# Design review: a helical minibinder for a B12-binding domain

A leucine set in a loop among aromatic rings is the most distinctive residue at this site on the target, a bacterial B12-binding domain-containing protein. All structures and outcomes here are computed, and none has been checked by experiment.

Target: MISEAVYLHYLNALLDGDKKLCYQIVSRLIDEKVSPRDIFMKLFQRSMYRVGQMWENDRCSISDEHIATKITEGLIDFVTANYSAEETSGKSVVITCIDKEFHEIGARMVAGYFETHGFKVYFIGSNTPQSEVLKIIREKQPDIVGISNNFYLYFTRLVNLLNSINEEFPKQKVLIGGQALAEGIADSLKNYPNAKYLPSLDALDEYISREKQK

Starting binder: SAEELFERMLRKMDEYTDRAEDPLEKFDNYREFRKLDRIFKKFFKLFMKIMKASDGEESEEELEKLIEEFEEETEEILAEFEEMAEEEEEERR

Here is the predicted structure of the unmutated complex.
């Protein structure tokens, strides 16, 4: 469990760009065996949302936001490494972001979460042309393709990618996540039988549990 | 038709986002990019309501109100895009 006092201590350290203190706080949570899901959601996601709000209101600079992002990315990898599964699931996932934007925090956490469950993860990230995404699917033949989309502005790109995957890889399982598409996306996916929208890490956890039992 | 307006708006959005080098660099403030996204979210939700209503889920009166609202929102969004494009050209000069 992550107390409000611990959260505020972490947030202040993050806003100060104090990488060492951020790592010390997270290390203690790991020693206390706080779950990676709680660390990702209740610490990393929560703090970066707050940093974003503060940036929007000129309460911190763009540089403060960028430093916080870089610290958080490193900490996601740190938590992932500390909670890595000893046994492979024998399955693989490719994760890409549709967004032409600078924040990959959500997708990185999903990638880390798959790794803690023994999946081999090919994390492509953002700013990847559709043709390159199709190329890596063809080359790696992953069990799952994860697509992150955080902006409604890029909805056309999501649909184009789904159409292309459905045409070339008609049996490919696809998971879609991101904050921008929670409302209405389920109706849009009815034409893509192998695609599923997952609104949270809780939903992802349920999905992974079912896939490992197959 | 509402479908034609939706498709035109999607093409214009694609065109705009393709021209932007990096939304953060293009907008000195992430705020402007998020403002544009909130506007498009509203537009998207109205279109989805119209599609559900045209499948017979709503009365004809409710459908007409949704279409009028959609057309008004579309005109407002297009006006905002034109203003943003003009401001970008002036900044580049």
């Amino acid at each position: 469990m992550i107390s409000e006092a611990v959260y505020l201590h972490y947030l202040n350290a993050l806003l100060d760009g104090d990488k060492k203190l951020c790592y010390q706080i997270v290390s203690r949570l790991i020693d206390e065996k706080v779950s990676p899901r709680d660390i990702f959601m209740k610490l990393f996601q929560r703090s970066m949302y707050r940093v974003g709000q503060m940036w929007e209101n000129d309460r911190c600079s763009i540089s403060d936001e960028h430093i916080a992002t870089k610290i958080t990315e490193g900490l996601i990898d740190f938590v992932t490494a500390n909670y890595s599964a000893e046994e492979t699931s024998g399955k693989s996932v490719v994760i890409t972001c549709i967004d032409k934007e600078f924040h990959e925090i959500g997708a990185r956490m999903v990638a880390g979460y798959f790794e803690t469950h023994g999946f081999k993860v090919y994390f492509i990230g953002s700013n990847t042309p559709q043709s390159e995404v199709l190329k890596i699917i063809r080359e790696k033949q992953p069990d799952i393709v994860g697509i992150s989309n955080n902006f409604y502005l890029y909805f056309t790109r999501l649909v184009n990618l789904l159409n292309s995957i459905n045409e070339e890889f008609p049996k490919q399982k696809v998971l879609i996540g991101g904050q921008a598409l929670a409302e209405g996306i389920a109706d849009s996916l009815k034409n893509y039988p192998n695609a599923k929208y997952l609104p949270s890490l809780d939903a992802l956890d349920e999905y992974i549990s079912r896939e490992k039992q197959k | 038709s509402a479908e034609e307006l939706f498709e035109r708006m999607l093409r214009k959005m694609d065109e705009y986002t393709d021209r932007a080098e990096d939304p953060l660099e293009k907008f000195d403030n992430y705020r402007e990019f998020r403002k544009l996204d909130r506007i498009f979210k509203k537009f998207f939700k109205l279109f989805m309501k119209i599609m559900k209503a045209s499948d017979g889920e709503e009365s004809e009166e409710e459908l007409e109100k949704l279409i009028e609202e959609f057309e008004e929102e579309t005109e407002e969004i297009l006006a905002e895009f034109e203003e943003m494009a003009e401001e970008e050209e002036e900044e580049r000069r």

That leucine is target L153, flanked by F151, Y152 and Y154. The 93-residue binder lays its second helix across this loop, reaching target W55, E56 and D58 at one end and F155 and E183 at the other. Its first helix meets target L153, Y154, T156 and R157. Mutations are always in the binder, and each variant is compared with the template, the best design so far.

## 1. Position 37

D to M at position 37 lowers predicted affinity. Binder D37 rests against target F151, Y152 and L153 and hydrogen-bonds to the backbone of the last two. Methionine has no carboxylate to make those bonds, which probably explains the loss, although the variant cannot be placed reliably on the target.

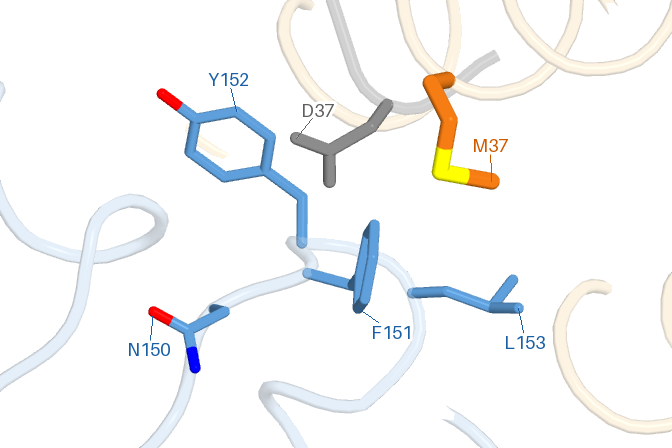
D to M at position 37, with the old side chain gray, the new one orange and target F151, Y152 and L153 blue. Dashes in these pictures mark polar contacts in a single prediction; the text counts only contacts that most of the models share.

## 2. Positions 17, 30, 36 and 37

Together, T to F at position 17, Y to M at 30, L to M at 36 and D to Y at 37 are predicted to destabilize the complex. The new binding geometry is uncertain. Losing the backbone bonds of binder D37 is a plausible cause, but binder T17 also gives up its hydrogen bond to target R157.

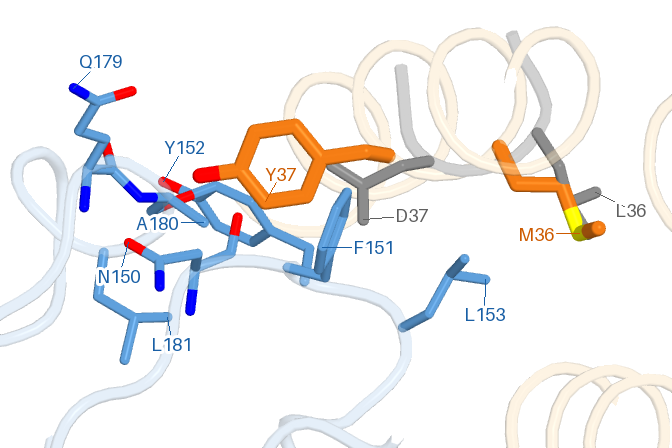
D to Y at position 37 and L to M at 36, laid onto the template's pose near target F151, Y152 and L153.

## 3. Positions 27 and 44

With F to E at position 27 and F to L at 44, predicted affinity is much higher, and this variant becomes the template. Binder F27 has no lasting contact, whereas E27 lies against target W55 and I62 and hydrogen-bonds to the I62 backbone, despite the like charge of target D58 nearby. Binder L44 still touches target Y152 and F155 and adds I185.

Elsewhere, the backbone of binder L24 bonds to target H66, binder K41 pairs with target E183, and binder R34 replaces Y30 against target F151. Better anchoring at both ends of the helix may explain the gain, though neither mutation is tested alone.

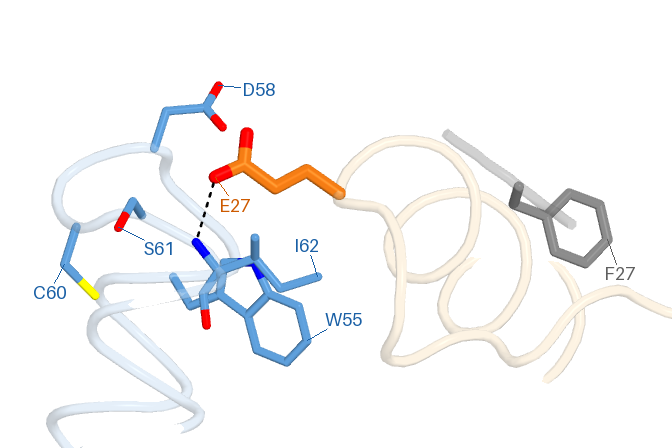
F to E at position 27 near target W55, D58 and I62, with the old binder laid onto the new pose.

## 4. Positions 38 and 40

R to M at position 38 with F to Y at 40 gives lower predicted affinity. Position 38 trades a salt bridge with target E56 for contact with Y152, while the ring at 40 stays on target Y152 and L153. Binder L36, K45 and D55 lose their contacts with target L153, I185 and K190, respectively. Either the missing charge or the added hydroxyl could be responsible.

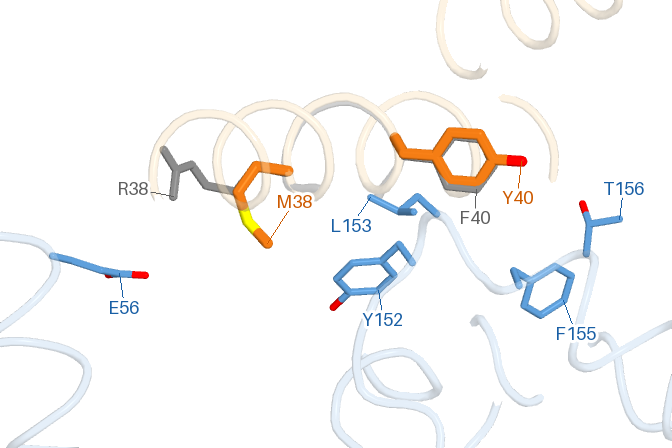
R to M at position 38 and F to Y at 40, with target E56, Y152 and L153.

## 5. Positions 14, 17, 18 and 37

This variant combines D to E at position 14, T to F at 17, D to Q at 18 and D to Y at 37, and its predicted affinity is far lower. No dependable pose emerges. The mutations remove the groups that bond to target R157 and to the loop backbone, so two polar attachments may be failing at once.

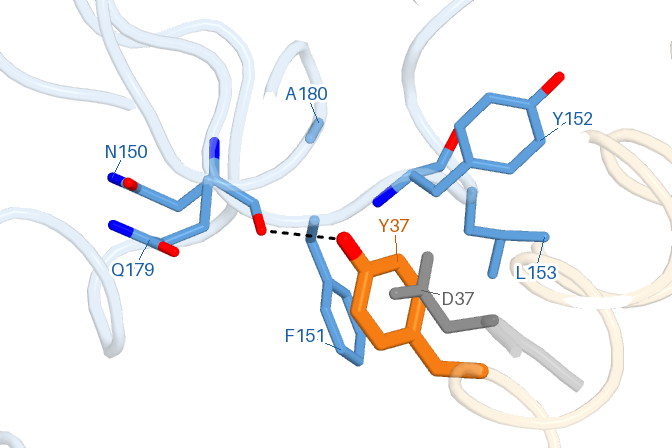
D to Y at position 37, with target F151, Y152 and L153.

## 6. Position 24

L to S at position 24 leaves predicted affinity about the same, and the template stays. Serine gives up the leucine's contacts with target W55 and H103 but keeps the one with F102. The hydrogen bond to target H66 also survives, since it comes from the binder's backbone. The leucine's bulk appears dispensable.

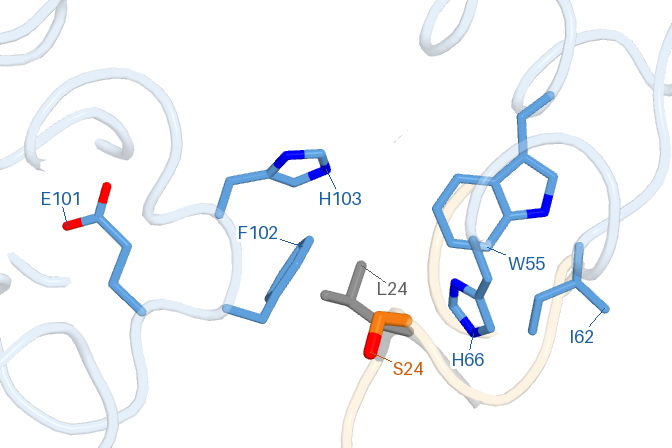
L to S at position 24, with target W55, H66, F102 and H103.

## 7. Positions 13, 24, 45 and 68

M to V at position 13, L to S at 24, K to V at 45 and E to K at 68 are jointly predicted to stabilize the complex, and all four enter the template. Binder V13 still meets target L153, S24 behaves as before, and position 68 makes no persistent contact.

Binder V45 loses the lysine's salt bridge to target E183 but stays on I185. Binder M48 now joins it there and K41 settles against target E183, while binder L36 leaves target L153. A more hydrophobic surface facing I185 may be the benefit, but only the serine has been tried separately, and it is neutral alone.

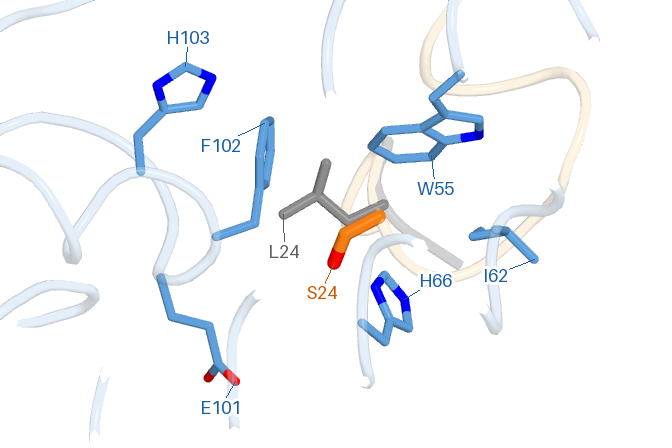
L to S at position 24 in this variant, with target W55, H66 and F102.

## 8. Positions 37 and 45

D to W at position 37 with V to R at 45 is predicted to destabilize the complex severely, and the binder's placement is unresolved. Tryptophan cannot accept the aspartate's hydrogen bonds from the target loop, and arginine returns a charge to the position facing target I185. Both may contribute.

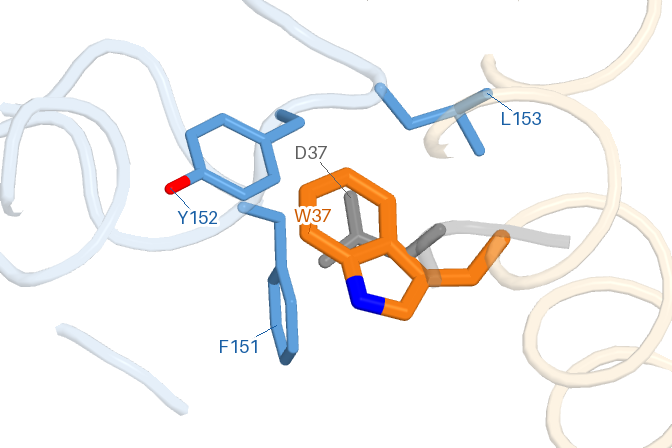
D to W at position 37, with target F151, Y152 and L153.

## 9. Position 30

After Y to K at position 30, predicted affinity is essentially unchanged, so the template keeps its tyrosine. The ring touches target W55, E56 and F102, while lysine reaches only W55. Those extra contacts seem to add little.

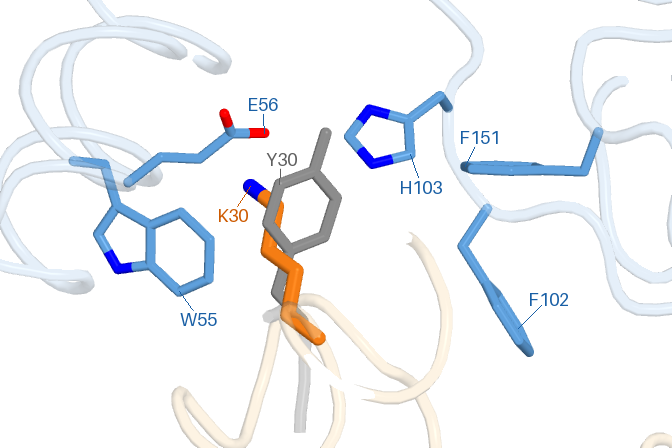
Y to K at position 30, with target W55, E56 and F102.

## 10. Positions 18, 33, 44 and 81

Combining D to F at position 18, F to P at 33, L to R at 44 and F to L at 81 lowers predicted affinity sharply. Without a trustworthy pose, the cause is open. Proline may distort the second helix, arginine brings charge to a position facing target Y152, F155 and I185, and position 18 can no longer form a salt bridge with target R157.

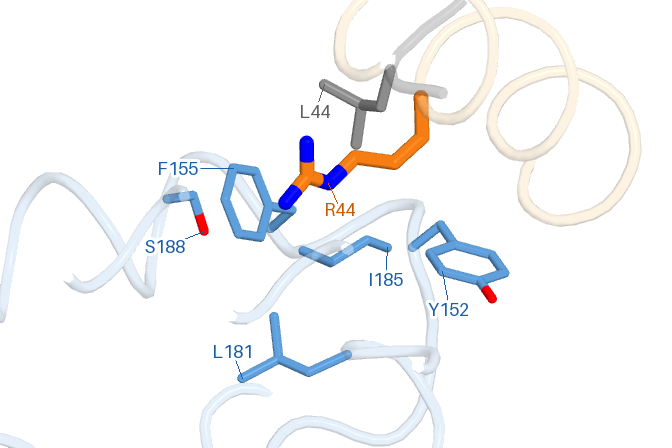
L to R at position 44, with target Y152, F155 and I185.

## 11. Positions 17, 26, 34 and 36

T to V at position 17, K to N at 26, R to V at 34 and L to A at 36 make no clear difference to predicted affinity, and the template stands. Binder V17 keeps target Y154 but loses the bond to R157. Binder V34 loses the salt bridge to target E56, and positions 26 and 36 remain marginal. Binder K52 also parts from target D187. New contacts, binder Y16 on target L153 and binder R31 on target W55, may offset these losses.

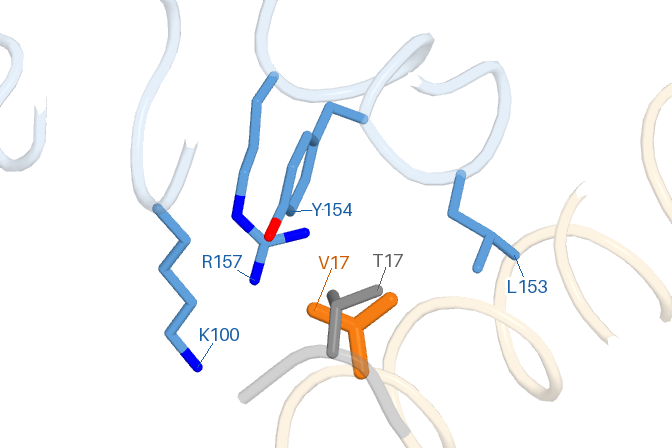
T to V at position 17, with target L153, Y154 and R157.

## 12. Position 18

D to E at position 18 is predicted to be neutral and is not retained. The longer acid only grazes target R157, where aspartate forms a salt bridge, suggesting that this ion pair contributes little.

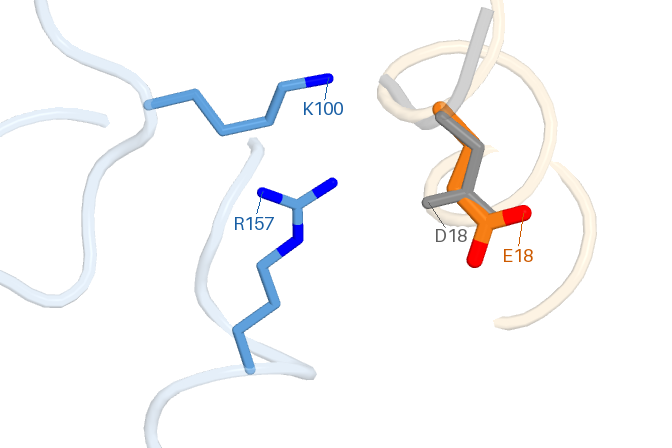
D to E at position 18, with target K100 and R157.

## 13. Positions 17 and 31

With T to E at position 17 and R to H at 31, predicted affinity is lower. Binder E17 gains a salt bridge to target R157, but D18 loses its own, so one acid merely replaces another. At position 31, the salt bridge to target D58 becomes a hydrogen bond, which may be weaker.

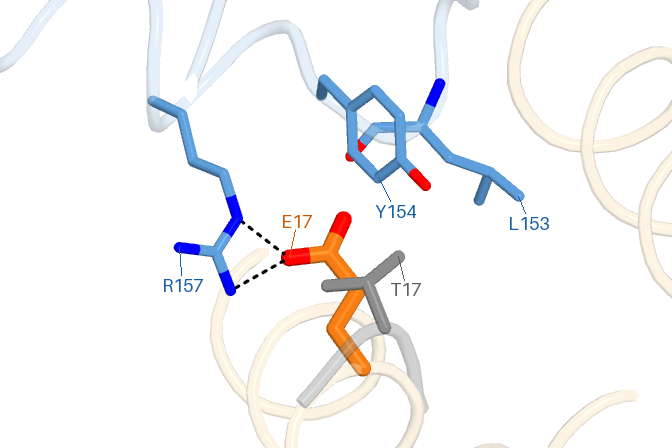
T to E at position 17, with target L153, Y154 and R157.

## 14. Position 33

F to V at position 33 is predicted to destabilize the complex. Phenylalanine spans target F151, L153 and Y154, whereas valine reaches only F151. Binder L36 regains contact with target L153, but apparently cannot replace the ring's broad cover of the loop.

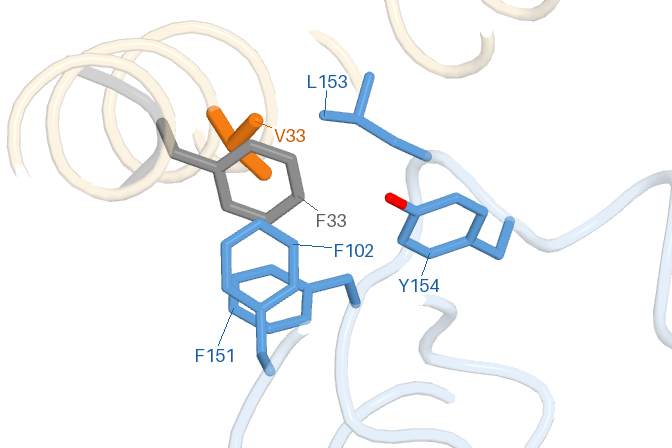
F to V at position 33, with target F151, L153 and Y154.

## 15. Position 30

For Y to V at position 30, predicted affinity holds level, and the template is unchanged. Like lysine, valine keeps target W55 and loses E56 and F102, further evidence that this position can do without a ring.

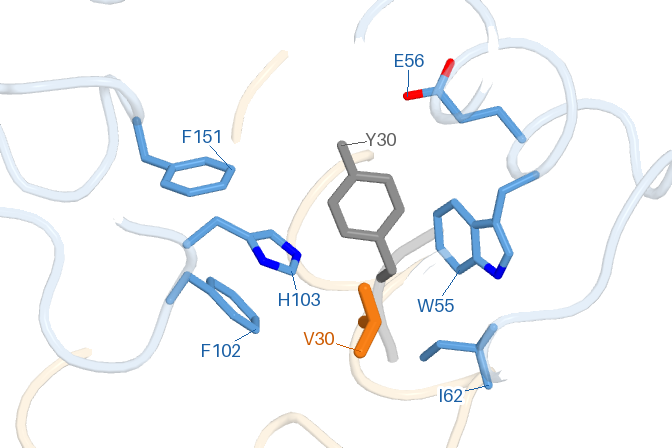
Y to V at position 30, with target W55, E56 and F102.

## 16. Position 34

R to V at position 34, on its own, gives higher predicted affinity and joins the template. Arginine pairs with target E56 and touches F151, while valine sits against W55. Binder R31 gains contact with target W55 and a hydrogen bond to its backbone, and binder Y30 reaches target I62.

The smaller, nonpolar side chain may let the helix fit more closely around the tryptophan. In variant 11, the accompanying mutations presumably mask this benefit.

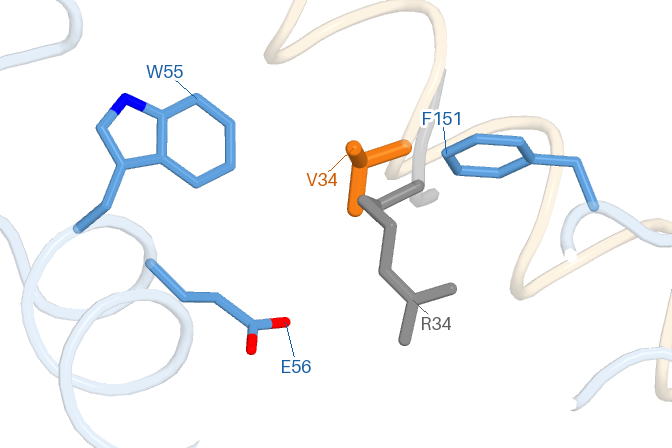
R to V at position 34, with target W55, E56 and F151.

## 17. Positions 10, 26, 33 and 37

L to N at position 10, K to V at 26, F to Y at 33 and D to P at 37 leave predicted affinity far lower, with no well-defined pose. Binder L10 and K26 are peripheral, but F33 and D37 both hold the target loop. Proline is the likeliest cause, since it removes the carboxylate and may bend the helix, though its effect is not isolated.

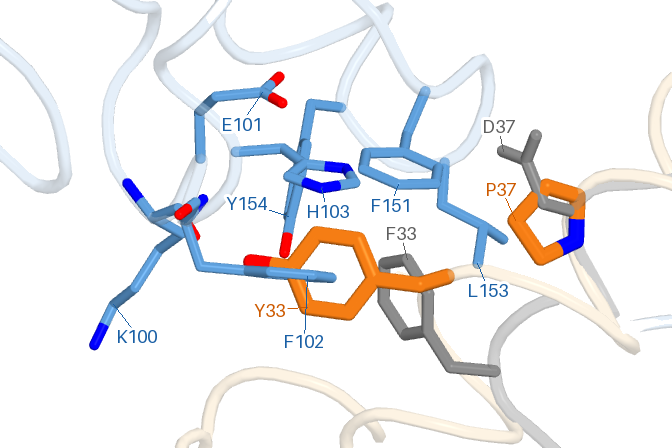
F to Y at position 33 and D to P at 37, laid onto the template's pose near target F102, F151, L153 and Y154.

## The resulting design

Variant 16 is the best overall: SAEELFERMLRKVDEYTDRAEDPSEKEDNYREFVKLDRIFKKFLVLFMKIMKASDGEESEEELEKLIKEFEEETEEILAEFEEMAEEEEEERR

It carries V13, S24, E27, V34, L44, V45 and K68. Its predicted affinity is much higher than the starting binder's, and the interface is modelled with moderate confidence.

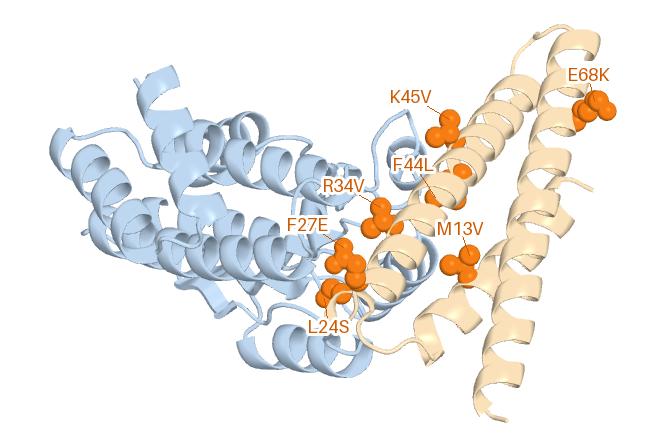
The final complex, with the target pale blue, the binder pale orange and side chains that differ from the start as orange spheres.

## What this target wants

At the target's L153 loop, the predictions favor a binder with aspartate at position 37 to bond to the backbone and a large hydrophobic ring at 33. Around target W55 and I62, they favor a small nonpolar residue at 34, and the best design adds glutamate at 27 and keeps arginine at 31 opposite target D58. Toward target I185, aliphatic residues at 44 and 45 appear suitable, although they, like the glutamate, arrive only in combinations.

Binder positions 18, 24 and 30 tolerate the single mutations tried. The predictions argue against replacing D37, shrinking F33 or, less directly, putting proline in the second helix. They also caution against valuing a salt bridge for its own sake, since position 34 fares better with valine in place of one.